Sequential Mutation of a Nanobody Against an Actinomycetota L,D-Transpeptidase

The target was an L,D-transpeptidase family protein from Actinomycetota, and the chain studied may be only one domain of it. Enzymes of this family form cross-links in bacterial cell-wall peptidoglycan. The starting binder was a nanobody of 118 residues. Every structure and every outcome below was computed; none was measured in an assay.

Target sequence: MLAVLLAVALQGCPQRIQVTAPSARSTTATLSMTECGRRVLGPWRARVGRNGLSAHHREGDGTTPTGTFGIGPVVYGLDPDPGLQLRYHRLVCGDWWDGDPRSPTYNSFRHVACGRNPPFAGGSEALWRITPAYRLFAFIRYNAAPAVPGRGSAIFLHVDTGRPTNGCVSLPHARLAAVLRRLRPGAAISIHSA
Starting nanobody sequence: QVQLVQSGGGLVQAGGSLRLSCAASVRDFGSYRMGWYRQAPGKQRELVADILTVDIANYADSGKGRFTISRDNAKNTVYLQMNRLKPEDTAVYYCHAGLKSTGADEAWGQGTQVTVSS

Backbone model:
């Protein structure tokens, strides 16, 4: 039947999130998601870095990096699992993102015993303490595996806070949840200015 | 929430120096991007400098080469060293904090007057 054939065609299709800012200096963008080249979500307003977009992103410069990156494969958040197809890690005390350029685990998730200081220093985030932004988020795989020290860390797709990010991409909670529920392994996010 | 307490400032002759300090009441100070902003009468608040790590700092053009931001993570304190001060540096200076990636947990210090006489 037509509905079955359409479902089969969509299940095997590449997923793309497109984030397009009107200029490199814009702190807002339009976000859409496609499957097999067909738009399935958006277009929606998203927020990006306070200093816009850059192809030359560096740690701390306030820009969202341009390019095409993987997303996931783990989704994190303070919320109960919203019904994801990807693996979900619900945040607990001691869950950090290592943003220390001198650390051998720079730009990765680390769990440290609750109440203990992490073995990595400045620029790292205590993920479980950050709300509403980290109610749900996915890692945009910029500068990942291997991470080059100083080129940037902790670029996420996360819940909007009503302000420009410091480099992440953000959406209102319900819209972010809709995106994350559709994600499958191999999805990509493309970030650019028009 | 996050509380920022500023010290330093005051009146100084042109060409002089001042050091501003800001102590933060937070658990994970290293997770915060710290900064200094200033506001002259009738003008909008503007960034002077910010610092993410002891090695990563950014400066506005107005103070570049004259101002140095630094942080002491053991003391939960950020500093602004201001050298070769000019009358146009006269403003209220504000300490600012926000979390590294999101800008969440934003807080502002009470403000410190800096007056540079000619």
């Amino acid at each position: 039947m037509l509905a079955v054939l359409l479902a089969v065609a969509l299940q095997g299709c590449p997923q793309r999130i497109q984030v397009t800012a009107p200029s490199a200096r814009s702190t807002t963008a339009t976000l859409s998601m496609t499957e097999c080249g067909r738009r399935v979500l958006g277009p929606w307003r998203a927020r990006v870095g306070r200093n816009g977009l850059s192809a030359h992103h560096r740690e701390g410069d306030g820009t969202t990096p341009t390019g095409t990156f993987g997303i996931g494969p783990v989704v994190y958040g303070l919320d109960p699992d919203p019904g994801l197809q990807l693996r979900y890690h619900r945040l607990v005390c001691g869950d950090w993102w290592d943003g220390d350029p001198r650390s051998p685990t720079y730009n990765s998730f680390r769990h440290v015993a609750c109440g203990r200081n992490p073995p990595f220093a400045g620029g790292s985030e205590a993920l479980w303490r950050i709300t509403p932004a980290y109610r749900l988020f996915a890692f945009i795989r910029y500068n990942a595996a291997p991470a080059v020290p100083g080129r940037g860390s902790a670029i996420f797709l996360h819940v909007d806070t009503g302000r420009p990010t410091n480099g992440c991409v953000s959406l209102p909670h319900a819209r972010l949840a809709a995106v994350l529920r559709r994600l499958r392994p191999g999805a990509a996010i493309s970030i650019h200015s028009a | 929430q996050v509380q920022l307490v500023q010290s330093g400032g005051g009146l100084v002759q042109a060409g002089g120096s001042l050091r501003l300090s800001c102590a933060a009441s937070v658990r994970d100070f290293g997770s915060y991007r710290m900064g200094w902003y200033r506001q002259a009468p009738g003008k909008q608040r503007e960034l002077v400098a910010d610092i993410l790590t002891v090695d990563i700092a950014n400066y506005a053009d107005s103070g570049k080469g004259r101002f140095t931001i630094s942080r002491d993570n053991a003391k939960n304190t950020v500093y602004l060293q201001m050298n070769r001060l000019k009358p146009e540096d006269t403003a209220v200076y504000y300490c600012h904090a926000g979390l590294k990636s999101t800008g969440a947990d934003e807080a502002w210090g009470q403000g410190t007057q800096v007056t540079v006489s000619s």

Residues were numbered sequentially along each chain, not by an antibody scheme. In the starting model all three CDRs met the target. In CDR1, binder D28 formed a salt bridge with target R129, and binder S31 hydrogen-bonded to the backbone of target S124. In CDR2, binder D50 paired with target R50 and binder D55 with target R102, while binder N58 hydrogen-bonded to the backbone of target G60. CDR3 lay against target residues 123–125, 130–134 and 153–166, with binder K100 also forming a salt bridge with target E59. Each variant below was built on the current lead, the best design up to that point.

1. The first variant carried S31T, in CDR1. The serine had hydrogen-bonded to the backbone of target S124. After S31T, the binder was predicted to bind tighter than the starting design, and the variant became the current lead. In the model, T31 gave up that hydrogen bond and lay against target W96. Nearby, binder R33 gained a hydrogen bond to the backbone of target G60, while binder G30 lost its backbone pairing with target G123. The extra methyl group of threonine probably suited the aromatic surface of W96.

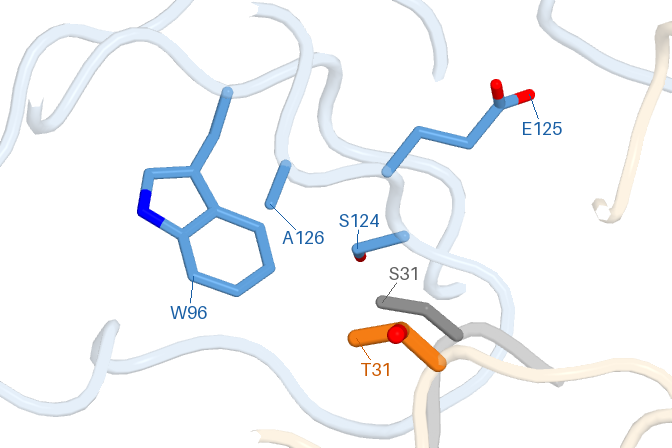
Close-up of S31T, with the old side chain in gray, the new one in orange and target residues W96, S124, E125 and A126 in blue. These views use one predicted model apiece and draw its polar contacts as dashes; only those that persist from model to model count as bonds in the text.

2. The second variant combined N58D + S101N + D105L. Binder N58, in CDR2, had hydrogen-bonded to the backbone of target G60. In CDR3, S101 had hydrogen-bonded to target E125 and to the backbones of A154 and N166, and D105 had formed a salt bridge with target R163. Against the target, the triple mutation made for a better binder by prediction, and all three mutations were carried forward. D58 now formed a salt bridge with target R50 and a hydrogen bond to N51. N101 hydrogen-bonded to the backbones of S153 and A154, and its own backbone paired with N166 and G167. L105 kept only nonpolar contact with R163. The new charge pairing at R50 may have helped, but the three effects could not be separated.

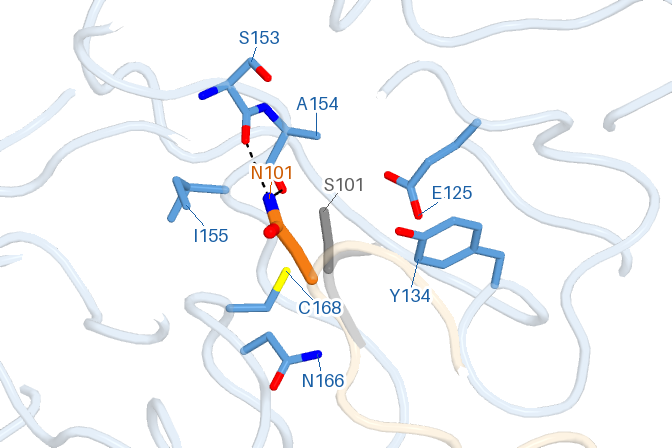
Close-up of S101N, with target residues E125, Y134, S153, A154, I155, N166 and C168.

3. The third variant carried L99H, in CDR3. The leucine had rested against target I130, and its backbone had hydrogen-bonded to target N166. With L99H, the binder appeared to bind the target much more tightly in the predictions, and the variant became the current lead. H99 nevertheless kept the same two contacts, so the contacts did not explain the size of the gain. Histidine is more polar than leucine, which may have suited a partly exposed position.

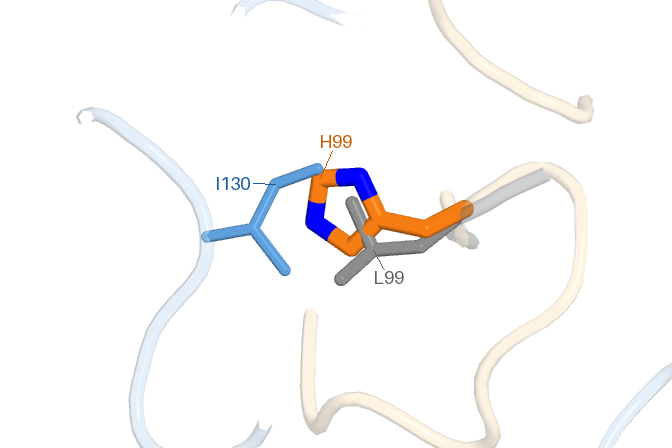
Close-up of L99H beside target residue I130.

4. The next variant combined L52Y + H99W + N101F. Binder L52 had made only slight contact with target E59 and G60. H99 had touched I130 and bonded to N166 through its backbone, while N101 had hydrogen-bonded to the backbones of S153 and A154 and paired through its own backbone with N166, G167 and C168. Predicted affinity for the triple variant went down sharply, and the current lead was retained. The model no longer placed the binder dependably, so no new contacts could be assigned. Three larger aromatic side chains may have been too bulky for the existing fit, though the loss could not be assigned to any one of them.

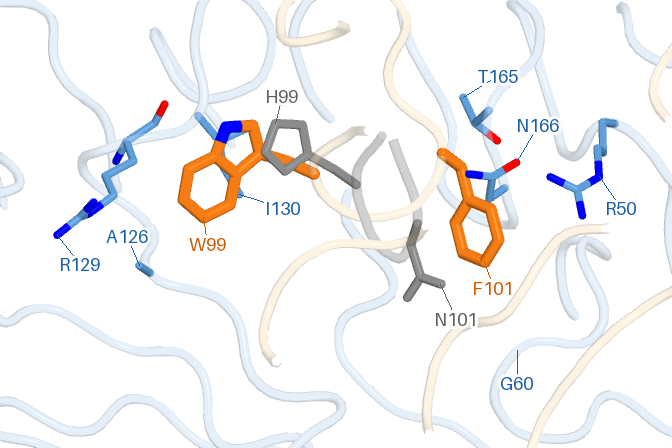
N101F and H99W laid onto the earlier design's pose, with target residues R50, G60, A126, R129, I130, T165 and N166.

5. This variant combined N101W + T102L + L105I, all in CDR3. N101 had held the backbones of target S153 and A154, T102 had sat against A133, Y134 and H158, and L105 had only grazed R163. After these mutations, the binder was predicted to bind far more loosely, and none was kept. No reliable placement emerged for the new side chains. Tryptophan could not have replaced the hydrogen bonding of the asparagine amide, but the separate contributions remained unresolved.

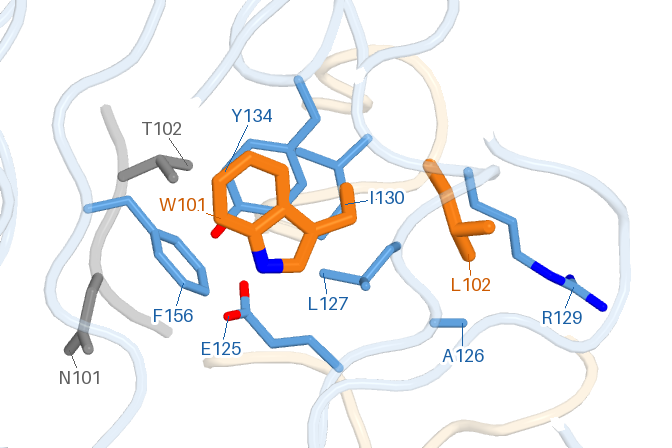
N101W and T102L laid onto the earlier design's pose, with target residues E125, A126, L127, R129, I130, Y134 and F156.

6. A single mutation followed, R33K, in CDR1. Binder R33 had sat close to target R50 despite their like charges, hydrogen-bonded to the backbone of target G60, and lain against G60 and N166. Against the target, R33K made for a much worse binder by prediction, so R33 stayed. K33 remained near R50 but lost its contacts with G60 and N166, and binder I56 also lost its contact with G60. Positive charge alone was therefore probably not enough; the broader, hydrogen-bonding head group of arginine seemed to matter.

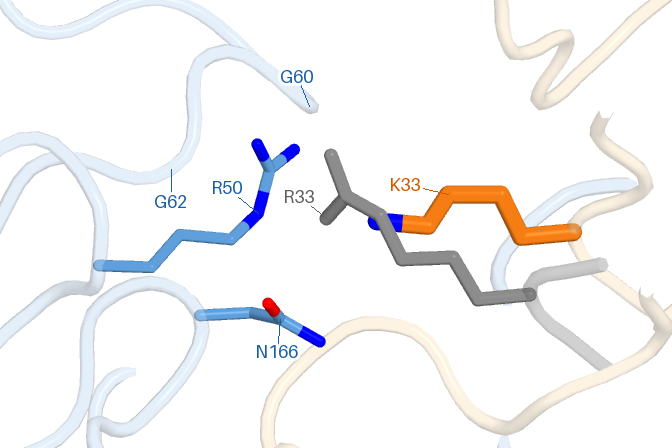
Close-up of R33K, with target residues R50, G60, G62 and N166.

7. The next variant combined D58L + H96Y + G103K. Binder D58 had formed a salt bridge with target R50 and a hydrogen bond to N51. H96 had made no lasting contact with the target, and G103 had lain at the edge of R163, P164 and T165. With the three mutations, the binder appeared to bind the target far less tightly in the predictions, and the current lead stood. The binding arrangement became uncertain. Leucine could not have preserved the charge pairing of D58, although the other two mutations may have contributed.

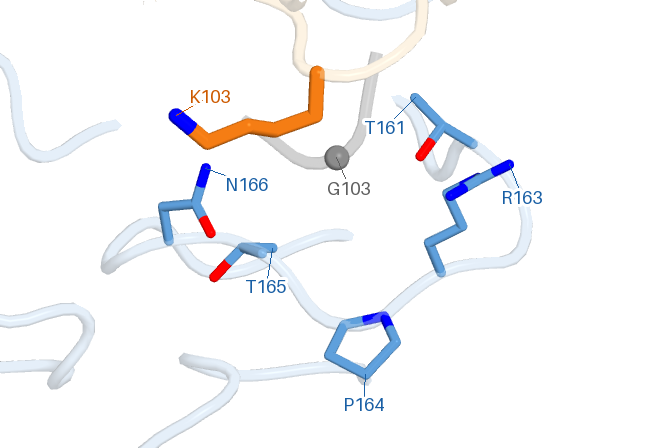
G103K laid onto the earlier design's pose, with target residues T161, R163, P164, T165 and N166.

8. Position 33 was next changed by R33S. The arginine had bonded to the backbone of target G60 and covered G60 and N166, close to R50. Predicted affinity for the R33S variant went down by a large margin, and the mutation was dropped. S33 made no lasting contact with the target. Serine was probably too short to take over the arginine's contacts.

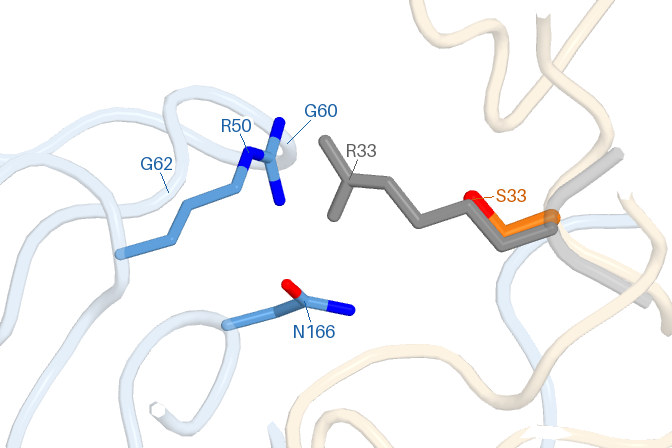
Close-up of R33S, with target residues R50, G60, G62 and N166.

9. T31S restored the original CDR1 residue within the current lead. T31 had rested against target W96. After T31S, the binder was predicted to bind about as before, and T31 was retained. S31 also touched W96. Binder D28 gained contact with W96, and the backbone pairing between binder G30 and target G123 returned. Both residues are small and carry a hydroxyl group, which may explain why either was tolerated here.

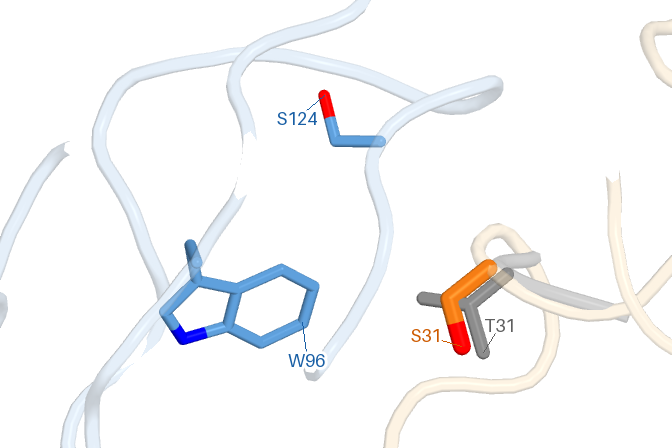
Close-up of T31S, with target residues W96 and S124.

10. N101A, in CDR3, removed the asparagine's amide group. That side chain had hydrogen-bonded to the backbones of target S153 and A154, while the residue's backbone had paired with N166, G167 and C168. Against the target, N101A made for a far worse binder by prediction, and N101 was kept. The model gave no trustworthy placement for the variant. Alanine cannot form side-chain hydrogen bonds, so their loss was a likely cause.

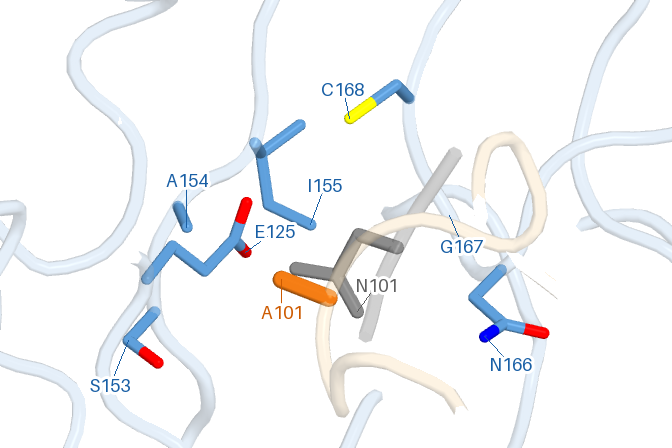
Close-up of N101A, with target residues E125, S153, A154, I155, N166, G167 and C168.

11. D50Y altered CDR2, where binder D50 had formed a salt bridge with target R50. With D50Y, the binder appeared to bind the target much less tightly in the predictions, and the current lead was unchanged. The modelled interface was no longer well defined. Tyrosine has no negative charge with which to pair with R50, which probably accounted for at least part of the loss.

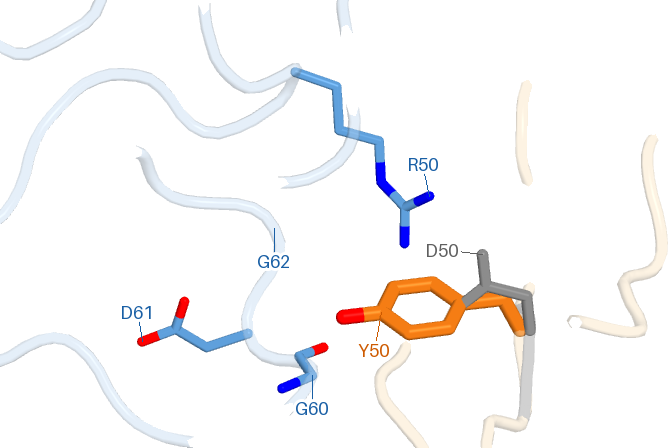
D50Y laid onto the earlier design's pose, with target residues R50, G60, D61 and G62.

12. T102I was tested alone in CDR3. The threonine had sat against target A133, Y134 and H158. Predicted affinity for the T102I variant went down steeply, and T102 remained in the lead. I102 touched the same three residues, and binder N101 gained contact with target E125. Binder R33 and I56, however, lost their contacts with target G60. The larger isoleucine may have shifted the fit of the binder slightly, at the expense of that distant contact.

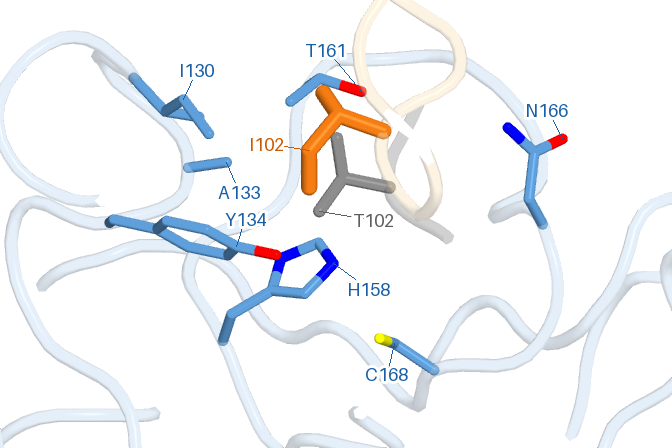
Close-up of T102I, with target residues I130, A133, Y134, H158, T161, N166 and C168.

13. This variant combined R33K + K100Y + T102R. R33 had held target G60, and T102 had rested against A133, Y134 and H158. K100 had formed a salt bridge with E59 and hydrogen bonds to S153 and the backbone of G123, and its own backbone had bonded to N166. After these mutations, the binder was predicted to bind far more loosely, and none was adopted. No dependable contacts remained to describe. R33K had already been costly alone; the loss of positive charge at position 100 may have added to it, but was not isolated.

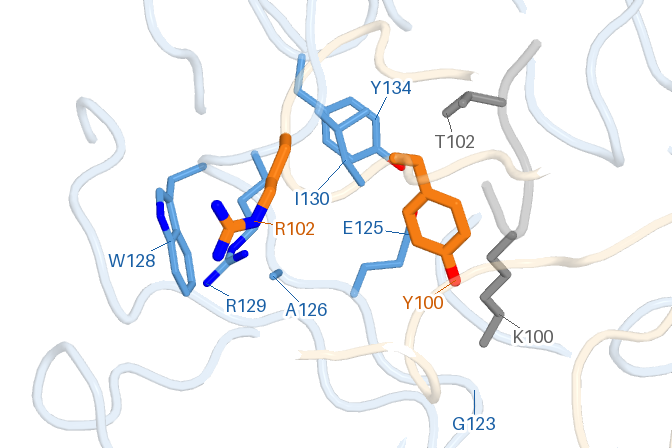
K100Y and T102R laid onto the earlier design's pose, with target residues G123, E125, A126, W128, R129, I130 and Y134.

14. N101D exchanged the neutral amide in CDR3 for a carboxylate of similar size. N101 had hydrogen-bonded to the backbones of target S153 and A154, with further backbone pairing to N166, G167 and C168. Against the target, N101D made for a much worse binder by prediction, and the asparagine was retained. The model did not settle on a credible interface. Negative charge was probably unwelcome at this position, where a neutral side chain had fitted.

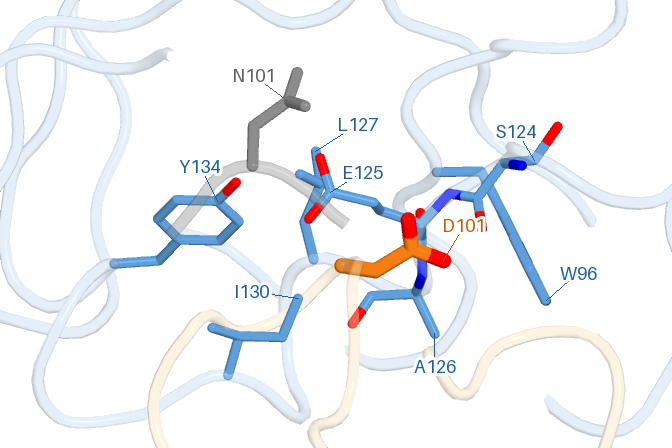
N101D laid onto the earlier design's pose, with target residues W96, S124, E125, A126, L127, I130 and Y134.

15. G103R placed a long, charged side chain in CDR3. The glycine had only skirted target R163, P164 and T165. With G103R, the binder appeared to bind the target far less tightly in the predictions, and G103 was kept. The position of the variant on the target was unresolved. Arginine brought both bulk and a positive charge towards R163, and either could have been unfavorable.

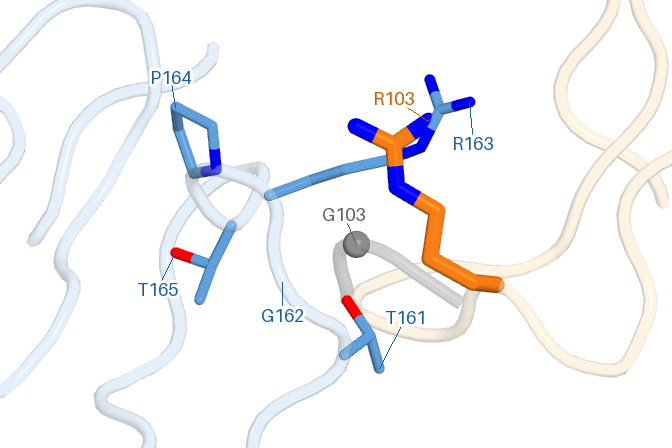
G103R laid onto the earlier design's pose, with target residues T161, G162, R163, P164 and T165.

16. The last variant combined D28N + R33H + T102N. Binder D28 had formed a salt bridge with target R129, R33 had held the backbone of G60, and T102 had lain against A133, Y134 and H158. Predicted affinity for the triple variant went down by a wide margin, and the current lead stood. No firm set of contacts could be modelled. Asparagine is neutral and could not have kept the salt bridge with R129, but the combination did not show which change mattered most.

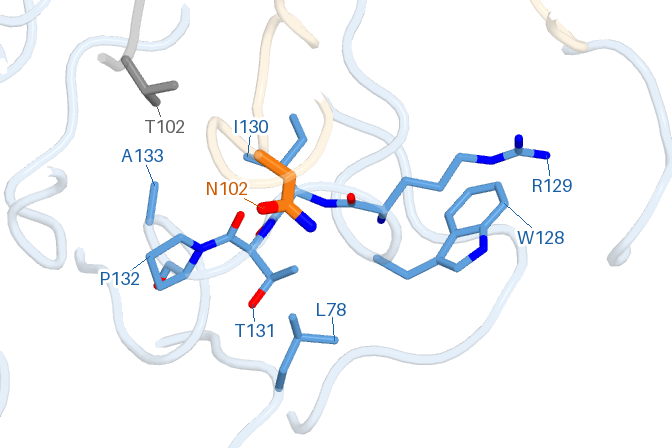
T102N laid onto the earlier design's pose, with target residues L78, W128, R129, I130, T131, P132 and A133.

The best design overall was therefore the one reached with L99H in the third variant. It carried S31T + N58D + L99H + S101N + D105L and was predicted to bind far better than the starting nanobody.

Final nanobody sequence: QVQLVQSGGGLVQAGGSLRLSCAASVRDFGTYRMGWYRQAPGKQRELVADILTVDIADYADSGKGRFTISRDNAKNTVYLQMNRLKPEDTAVYYCHAGHKNTGALEAWGQGTQVTVSS

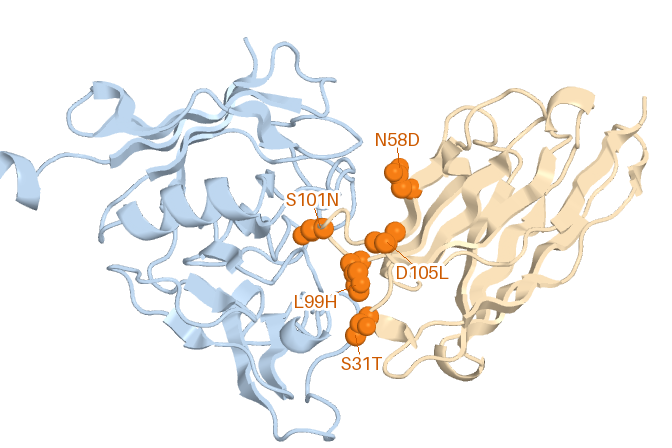
The whole final complex, with the target in pale blue, the binder in pale orange and the side chains that differ from the start as orange spheres.

What this target wants from a binder

The predictions favored negative side chains facing target R50. D50 was supported by a single mutation, whereas D58 was supported only within combinations. D28 opposite target R129 and K100 opposite target E59 followed the same logic of opposite charges, but neither was tested alone.

At binder position 33 the predictions favored arginine, which reached target G60 and N166. Lysine and serine were each costly alone. At position 101 they favored a neutral side chain able to hydrogen-bond to the backbones of target S153 and A154. Asparagine served well; alanine and aspartate did not, and the aromatic replacements failed within combinations.

Position 102 called for a compact residue against target A133, Y134 and H158. Threonine was best; isoleucine failed alone, and leucine, arginine and asparagine, all larger than threonine, failed in company. Glycine was preferred at position 103, where added bulk and positive charge near target R163 were best avoided. Histidine was strongly favored over leucine at position 99, for reasons the contacts did not reveal. Position 31, beside target W96, was more forgiving: in the final lead, serine and threonine were predicted to perform about equally.